Sequence variants of a minibinder against a flagellar operon protein

The target was a flagellar operon protein from Oceanobacillus, possibly a single domain of it.

Target sequence: MVRPIQPIVPPISQEQHIQKAAPKKGAISFRDILQNQQELTISKHAAERMQERNIQLSNQEWQSIQEKVKEAKQKGVKDALVVIDGNAMVVSVKNNTVITALNQSEADKKVFTNIDGTILL

Starting minibinder: SNVPGRVYKLRGAFNKFVKYADRAALERGARDFRREARRVLRDAPDSEFAIRHLAEIEREFLERIAAQ

This is the structural model for those sequences.
């Protein structure tokens, strides 16, 4: 009659501490997304204009602008005029940056040059 | 002085983050968001724009956590 051999607890392997696991779904970090965003930047000049002109965008409006600018970039647009609620923003699609913002009365009076795409929302 | 840009950047990060975050990630993300929001408000404590928009994002964090 052969007696069963008790299992031996394997020693802890130091190789496990070096191996990197791929990130799991649900391990997403808010801070990492914030630091690695490729979304539109608002220049200091544009931010000052938006505050001075009381141009505020809702969550939905900002998201729509982001999506349309991404589409414009795929189409080779370099400089876009975004018109939303009668206000206007000049976006460098190449630099992913809102360069300036104008309210309706300013936009109605301005000739925009060097715009090769228009986004109407 | 670029308060709108910082606030909109936090909003965009939230919108992207919540598409993939489970409850544990949402709870960690809410803490990280509050830390960043406090930095913005420290630099612009009287900005009604920042106070309102950051509070809205916080509320959305809490609503998403509660819905899990």
């Amino acid at each position: 009659m052969v007696r069963p051999i008790q299992p031996i607890v394997p020693p802890i392997s130091q190789e496990q501490h070096i191996q990197k696991a791929a990130p799991k779904k649900g391990a997403i970090s808010f801070r990492d997304i914030l630091q690695n965003q490729q979304e539109l930047t608002i220049s200091k000049h544009a931010a000052e204009r938006m505050q001075e002109r009381n141009i505020q965008l809702s969550n939905q409006e900002w998201q729509s602008i982001q999506e349309k600018v991404k589409e414009a970039k795929q189409k080779g647009v370099k400089d876009a005029l975004v018109v939303i609620d009668g206000n206007a923003m000049v976006v460098s699609v190449k630099n992913n940056t809102v360069i300036t913002a104008l309210n309706q009365s300013e936009a109605d009076k301005k000739v925009f040059t060097n715009i090769d795409g228009t986004i109407l929302l | 002085s670029n308060v709108p840009g910082r606030v909109y950047k936090l909003r965009g990060a939230f919108n992207k983050f919540v598409k993939y975050a489970d409850r544990a990630a949402l709870e960690r993300g809410a803490r990280d968001f509050r830390r960043e929001a406090r930095r913005v408000l420290r630099d612009a404590p009287d900005s009604e724009f920042a106070i309102r928009h950051l509070a809205e994002i916080e509320r959305e964090f809490l609503e998403r956590i509660a819905a899990q």

All structures and changes in binding described here were computed, and none was measured.

Once A13S was in the sequence, predicted affinity was essentially unchanged. Like alanine, serine at this first-helix position lay against target Phe30 and Leu34. It added a hydrogen bond to target Gln37, but the backbone of binder Lys9 lost its bond to that residue, so the changes may have cancelled. The starting design remained the incumbent, the best design so far.

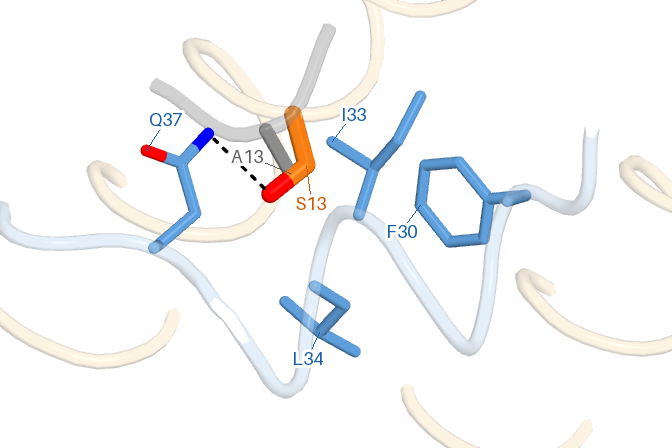
A13S beside target Phe30, Ile33, Leu34 and Gln37, with the old side chain in gray, the new one in orange and target residues in blue. In every panel, a dashed line is a polar contact in that particular model; the text follows the consensus of the predictions, so the two can differ.

When D22E was made, binding was predicted to be comparable, and the mutation was not kept. Both acidic side chains, in the loop after the binder's first helix, only grazed target Gly26. The extra methylene found no new partner.

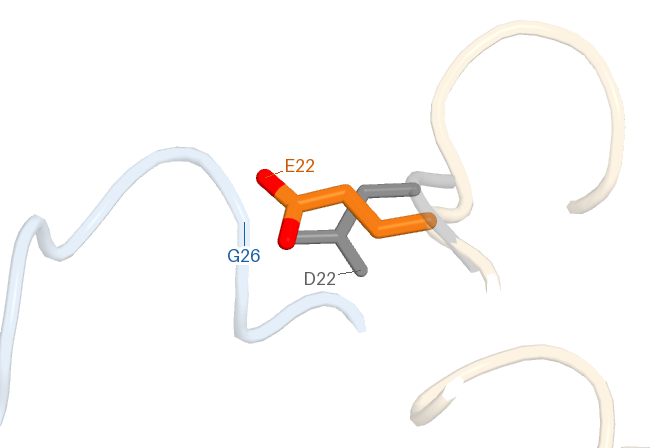
D22E shown with target Gly26.

In the A13M variant, the modelled bond with the target was weaker than in the incumbent. Methionine reached target Ile33 as well as Phe30 and Leu34, but the binder moved. Its Arg11 gained a hydrogen bond to target Asn59, while its Leu10 left target Leu34 and its Lys9 lost the backbone bond to Gln37. Since serine had been tolerated, methionine was probably too bulky for this closely fitted spot.

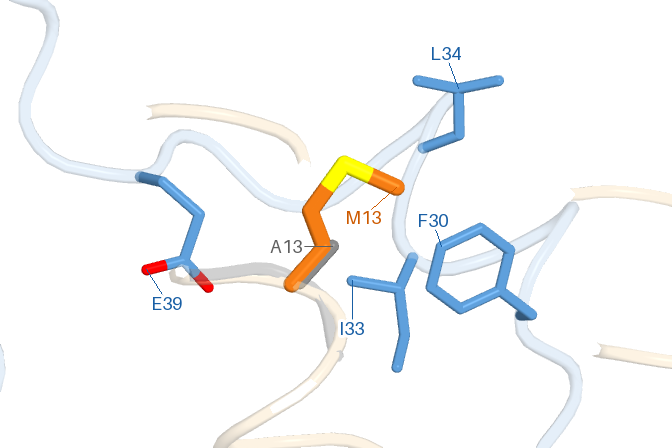
A13M with target Phe30, Ile33, Leu34 and Glu39, the old binder superimposed on the new pose.

With K9I present, the binder's hold on the target was predicted to loosen. Lys9, in the first helix, had rested against target Leu34 and Gln37 and bonded to Gln37 through its backbone. The variant could not be placed reliably on the target, so its contacts offered no explanation. A short, branched, uncharged side chain may have been ill suited to this largely polar stretch of the target.

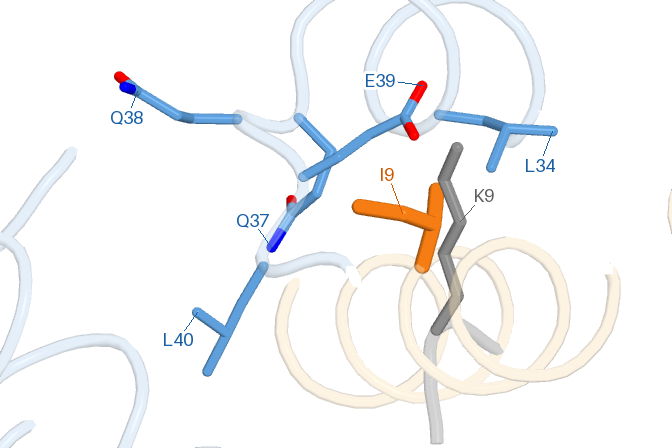
K9I near target Leu34, Gln37, Gln38, Glu39 and Leu40.

Once R28V was introduced, computed affinity stayed about level. In the binder's second helix, arginine had only brushed target Ala27 and Ile28, and valine met target Pro23 instead. This exchange of peripheral contacts appeared to matter little and was not carried forward.

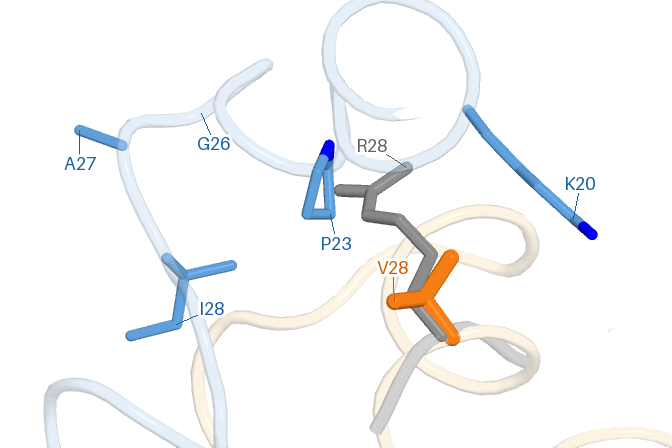
R28V with target Lys20, Pro23, Gly26, Ala27 and Ile28.

When A25Q was made, predicted binding was similar to the incumbent's. Alanine in the second helix had slight contact with target Ile28, and glutamine had equally slight contact with Ala27 and Ile28. Although the binder repositioned, the longer polar side chain formed no firm interaction, and alanine was retained.

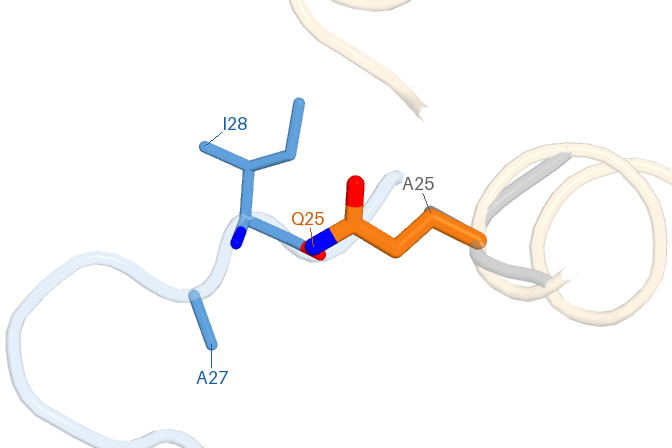
A25Q beside target Ala27 and Ile28, with the old binder overlaid on the new pose.

In the variant combining A21I and E60S, the predicted bond with the target was far weaker. Binder Ala21, in a loop, had been marginally in contact with target Ile28, and Glu60, in the third helix, with target Asn59. No dependable binding arrangement emerged for the variant. Such faint contacts did not account for so large a loss, and neither mutation could be singled out.

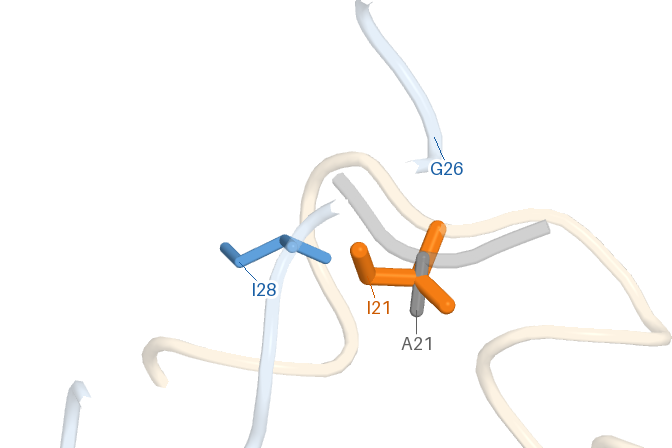
A21I near target Gly26 and Ile28, with the variant superimposed on the earlier design's pose.

With F17Y present, the binder was expected to hold about as firmly as before. Phenylalanine in the first helix had covered target Ile28, Ser29, Phe30 and Ile33, and tyrosine kept all but Ile28. Nearby, the salt bridge to target Arg31 passed from binder Asp32 to Glu36. Either aromatic ring seemed to suit this mostly hydrophobic patch, and phenylalanine stayed.

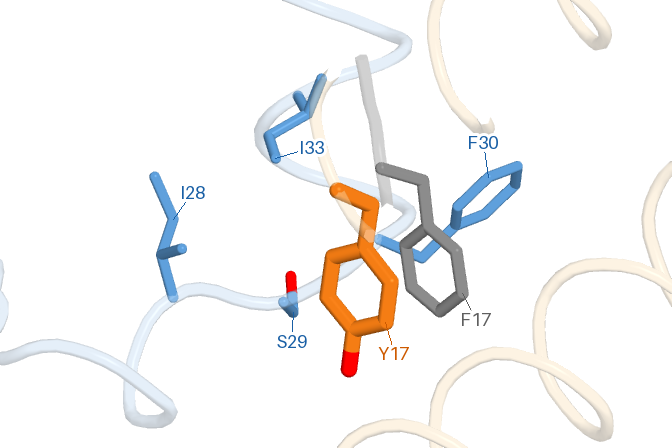
F17Y against target Ile28, Ser29, Phe30 and Ile33.

Once P4I was in the sequence, predicted affinity was higher, and this variant became the incumbent. At the start of the first helix, isoleucine met target Ala47 and Gln51, just as proline had. The contacts therefore did not explain the gain, although the larger nonpolar side chain may have filled the space more fully.

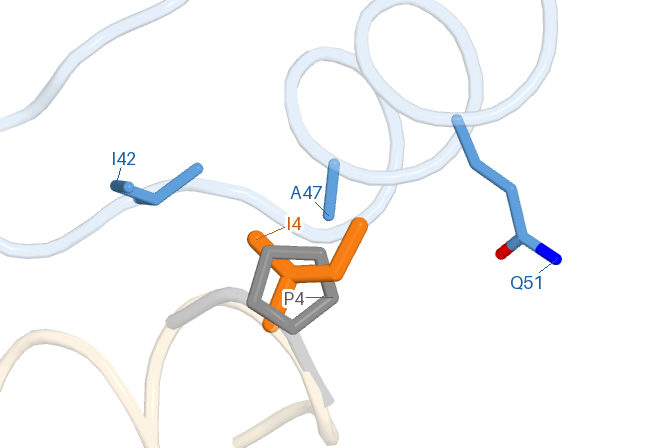
P4I with target Ile42, Ala47 and Gln51.

When F61P was made in this new background, computed binding was comparable. The third-helix phenylalanine had lain against target Phe30, whereas proline had no lasting contact with the target. Binder Phe14 and Asp32 moved against Phe30 and Ala13 switched from Phe30 to Ile33, while hydrogen bonds from binder Lys9 and Asn15 were lost. Neighbours may have compensated for the missing ring, but proline tends to disrupt helices, so this tolerance deserved caution. The mutation was not kept.

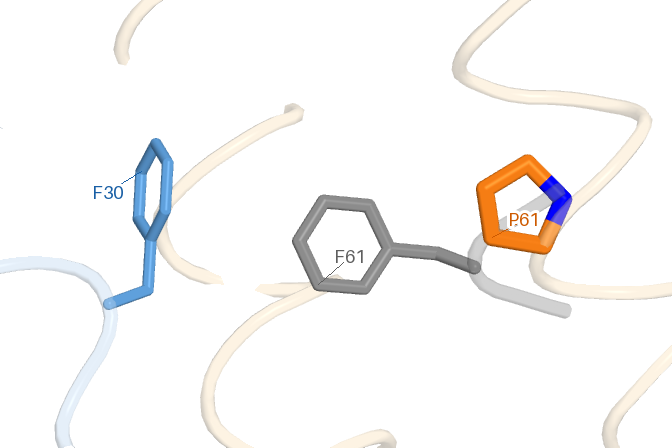
F61P shown with target Phe30.

In the R31M variant, the modelled bond was about as strong as in the incumbent, which was retained. Neither arginine nor methionine at this position in the binder's second helix engaged the target consistently, which probably explained why removing the charge had little effect.

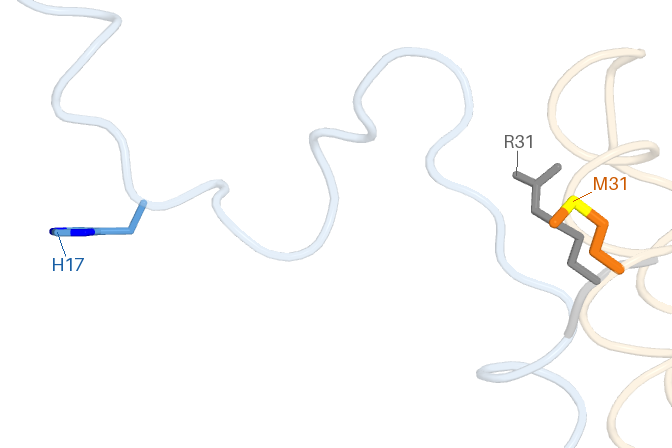
R31M shown with target His17.

With N2D and I4A both present, the binder's predicted hold loosened greatly. Asn2, in the binder's N-terminal loop, had hydrogen-bonded to the backbone of target Ile42 and leaned on Lys44. Aspartate, which lacks the amide donor, only skimmed that segment. Alanine at position 4 touched target Ile42 but gave up Ala47 and Gln51. Binder Tyr8 and Asn15 also lost hydrogen bonds to target Leu57 and Asn59, despite some new contacts further along the interface. This end of the binder appeared to be an anchor, though the loss could not be divided between the mutations.

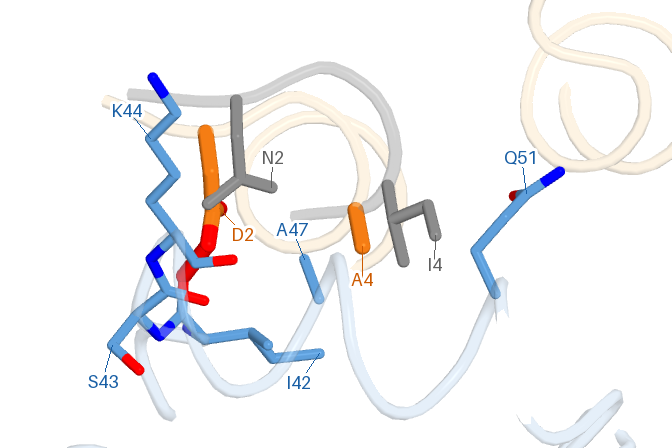
N2D and I4A with target Ile42, Ser43, Lys44, Ala47 and Gln51.

Once K9R and E36A were in the sequence together, predicted affinity was higher, and both were carried forward. Binder Lys9 had by then been touching target Thr41 and bonding to Gln37 through its backbone. Arginine kept that bond, lay along target Leu34 and Gln37, and added a hydrogen bond to the Leu34 backbone. In the second helix, alanine gave up glutamate's salt bridge with target Arg31 and most of its contact with Leu34. Arginine's guanidinium group, a good donor to backbone carbonyls, was a plausible source of the gain, but neither mutation was tested alone.

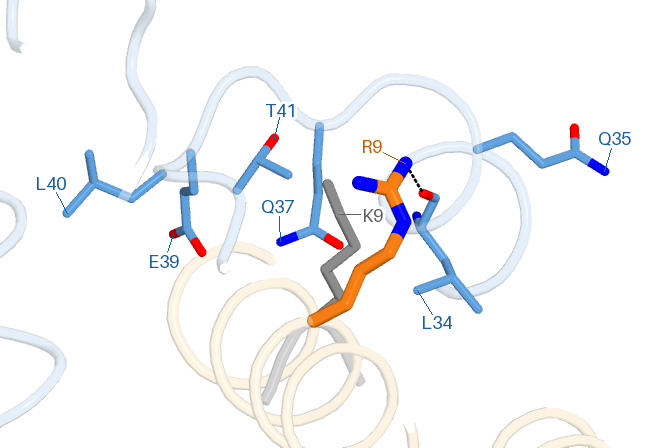
K9R with target Leu34, Gln35, Gln37, Glu39, Leu40 and Thr41.

When Y8T was made, binding was predicted to be better, and the variant became the incumbent. Tyrosine in the first helix had contacted target Ile42, Met50, Leu57 and Trp62 and hydrogen-bonded to the Leu57 backbone. Threonine touched only Trp62 and Gln63, and the binder settled into a different position. Its Ile4 left target Ala47, Met50 and Gln51 for Ile42 and Trp62, while its Asn2 gained hydrogen bonds to Glu39 and the Leu40 backbone and came against Thr41. Removing the large ring probably allowed a better overall fit, outweighing tyrosine's own contacts.

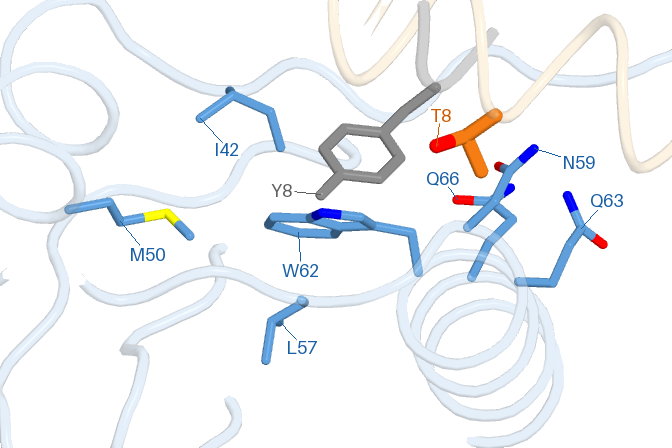
Y8T with target Ile42, Met50, Leu57, Asn59, Trp62, Gln63 and Gln66.

In the R9L variant, the computed bond with the target was much weaker than in the incumbent. In the new arrangement, binder Arg9 had hydrogen-bonded to the backbones of target Leu34, Gln35 and Gln37 and formed a salt bridge with Glu39. Leucine still touched Leu34, Gln37 and Glu39, but of the polar interactions only its own backbone bond to Gln37 survived. Together with K9I, this suggested that the site needed a long, positively charged donor, for which hydrophobic contact was no substitute.

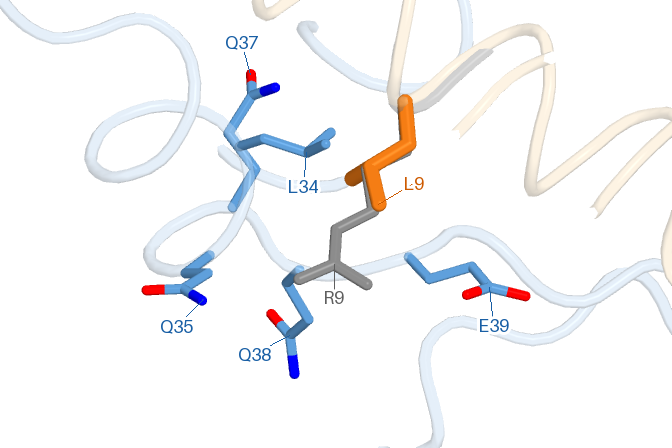
R9L with target Leu34, Gln35, Gln37, Gln38 and Glu39.

With I4P and T8Y present, restoring both starting residues, the binder's hold was predicted to loosen sharply. Proline faced target Ala47 and Gln51 instead of Ile42 and Trp62, and tyrosine regained Ile42, Met50 and its bond to the Leu57 backbone. The binder shifted, and its Asn2 lost target Glu39, Leu40 and Thr41. The result was consistent with the separate gains from P4I and Y8T.

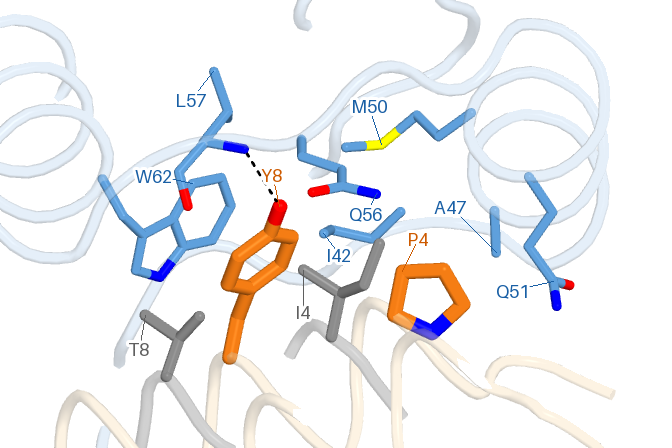
T8Y and I4P with target Ile42, Ala47, Met50, Gln51, Gln56, Leu57 and Trp62.

Once T8Y and A24E were introduced, predicted affinity was lower, and the incumbent stood. Position 24, in the binder's second helix, had no persistent target contact as either residue. Tyrosine again reached target Ile42, Leu57 and Trp62, and the binder moved, returning its Ile4 to Ala47, Met50 and Gln51 and costing Asn2 its contacts with Glu39, Leu40 and Thr41. This reversal of the Y8T rearrangement made tyrosine the likelier cause, although an effect of A24E could not be excluded.

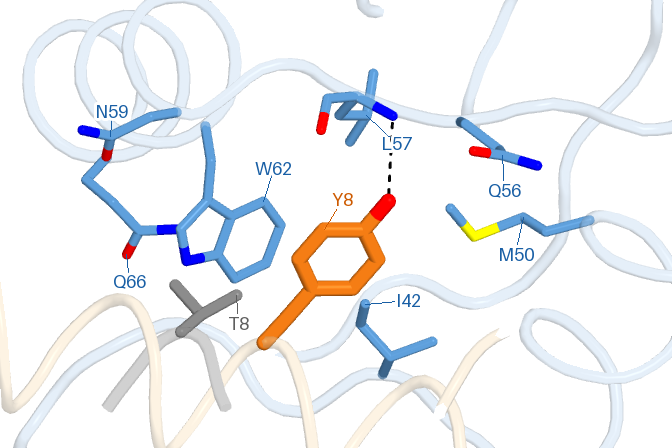
T8Y with target Ile42, Met50, Gln56, Leu57, Asn59, Trp62 and Gln66.

The best design overall carried P4I, Y8T, K9R and E36A. It was predicted to bind far better than the starting design, and its interface was modelled with confidence.

Final minibinder: SNVIGRVTRLRGAFNKFVKYADRAALERGARDFRRAARRVLRDAPDSEFAIRHLAEIEREFLERIAAQ

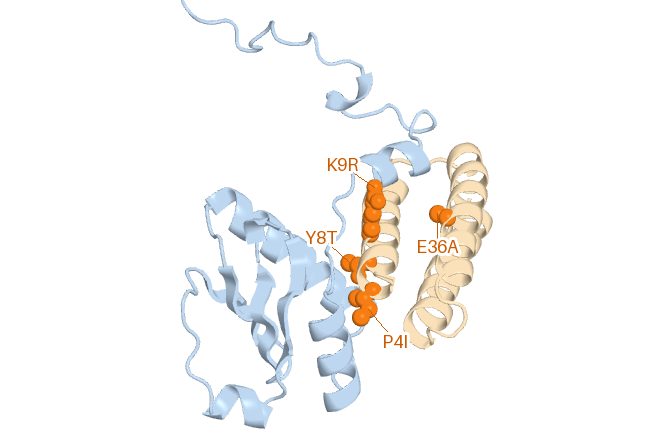
The final complex, with the target in pale blue, the binder in pale orange and side chains that differ from the start as orange spheres.

The predictions favored an interface carried mainly by the binder's N-terminal loop and first helix. Asn2 supplied an amide for hydrogen bonding along target Glu39 to Ile42, and Ile4 a sizeable nonpolar side chain against Ile42 and Trp62. At position 8, the small threonine beside target Trp62 and Gln63 was preferred to tyrosine. Position 9 was best served by arginine, which reached the backbone of target Leu34, Gln35 and Gln37 and the charge of Glu39. The hydrophobic patch of target Ile28, Phe30, Ile33 and Leu34 accepted a small residue at binder position 13 and an aromatic one at 17, supported by the untested Leu10, Tyr20 and Phe33.

Substitutions at binder positions 22, 25, 28, 31 and 61 made little predicted difference. The predictions disfavored aliphatic residues at position 9, methionine at 13, tyrosine at 8 and proline at 4, as well as the pairs N2D with I4A and A21I with E60S.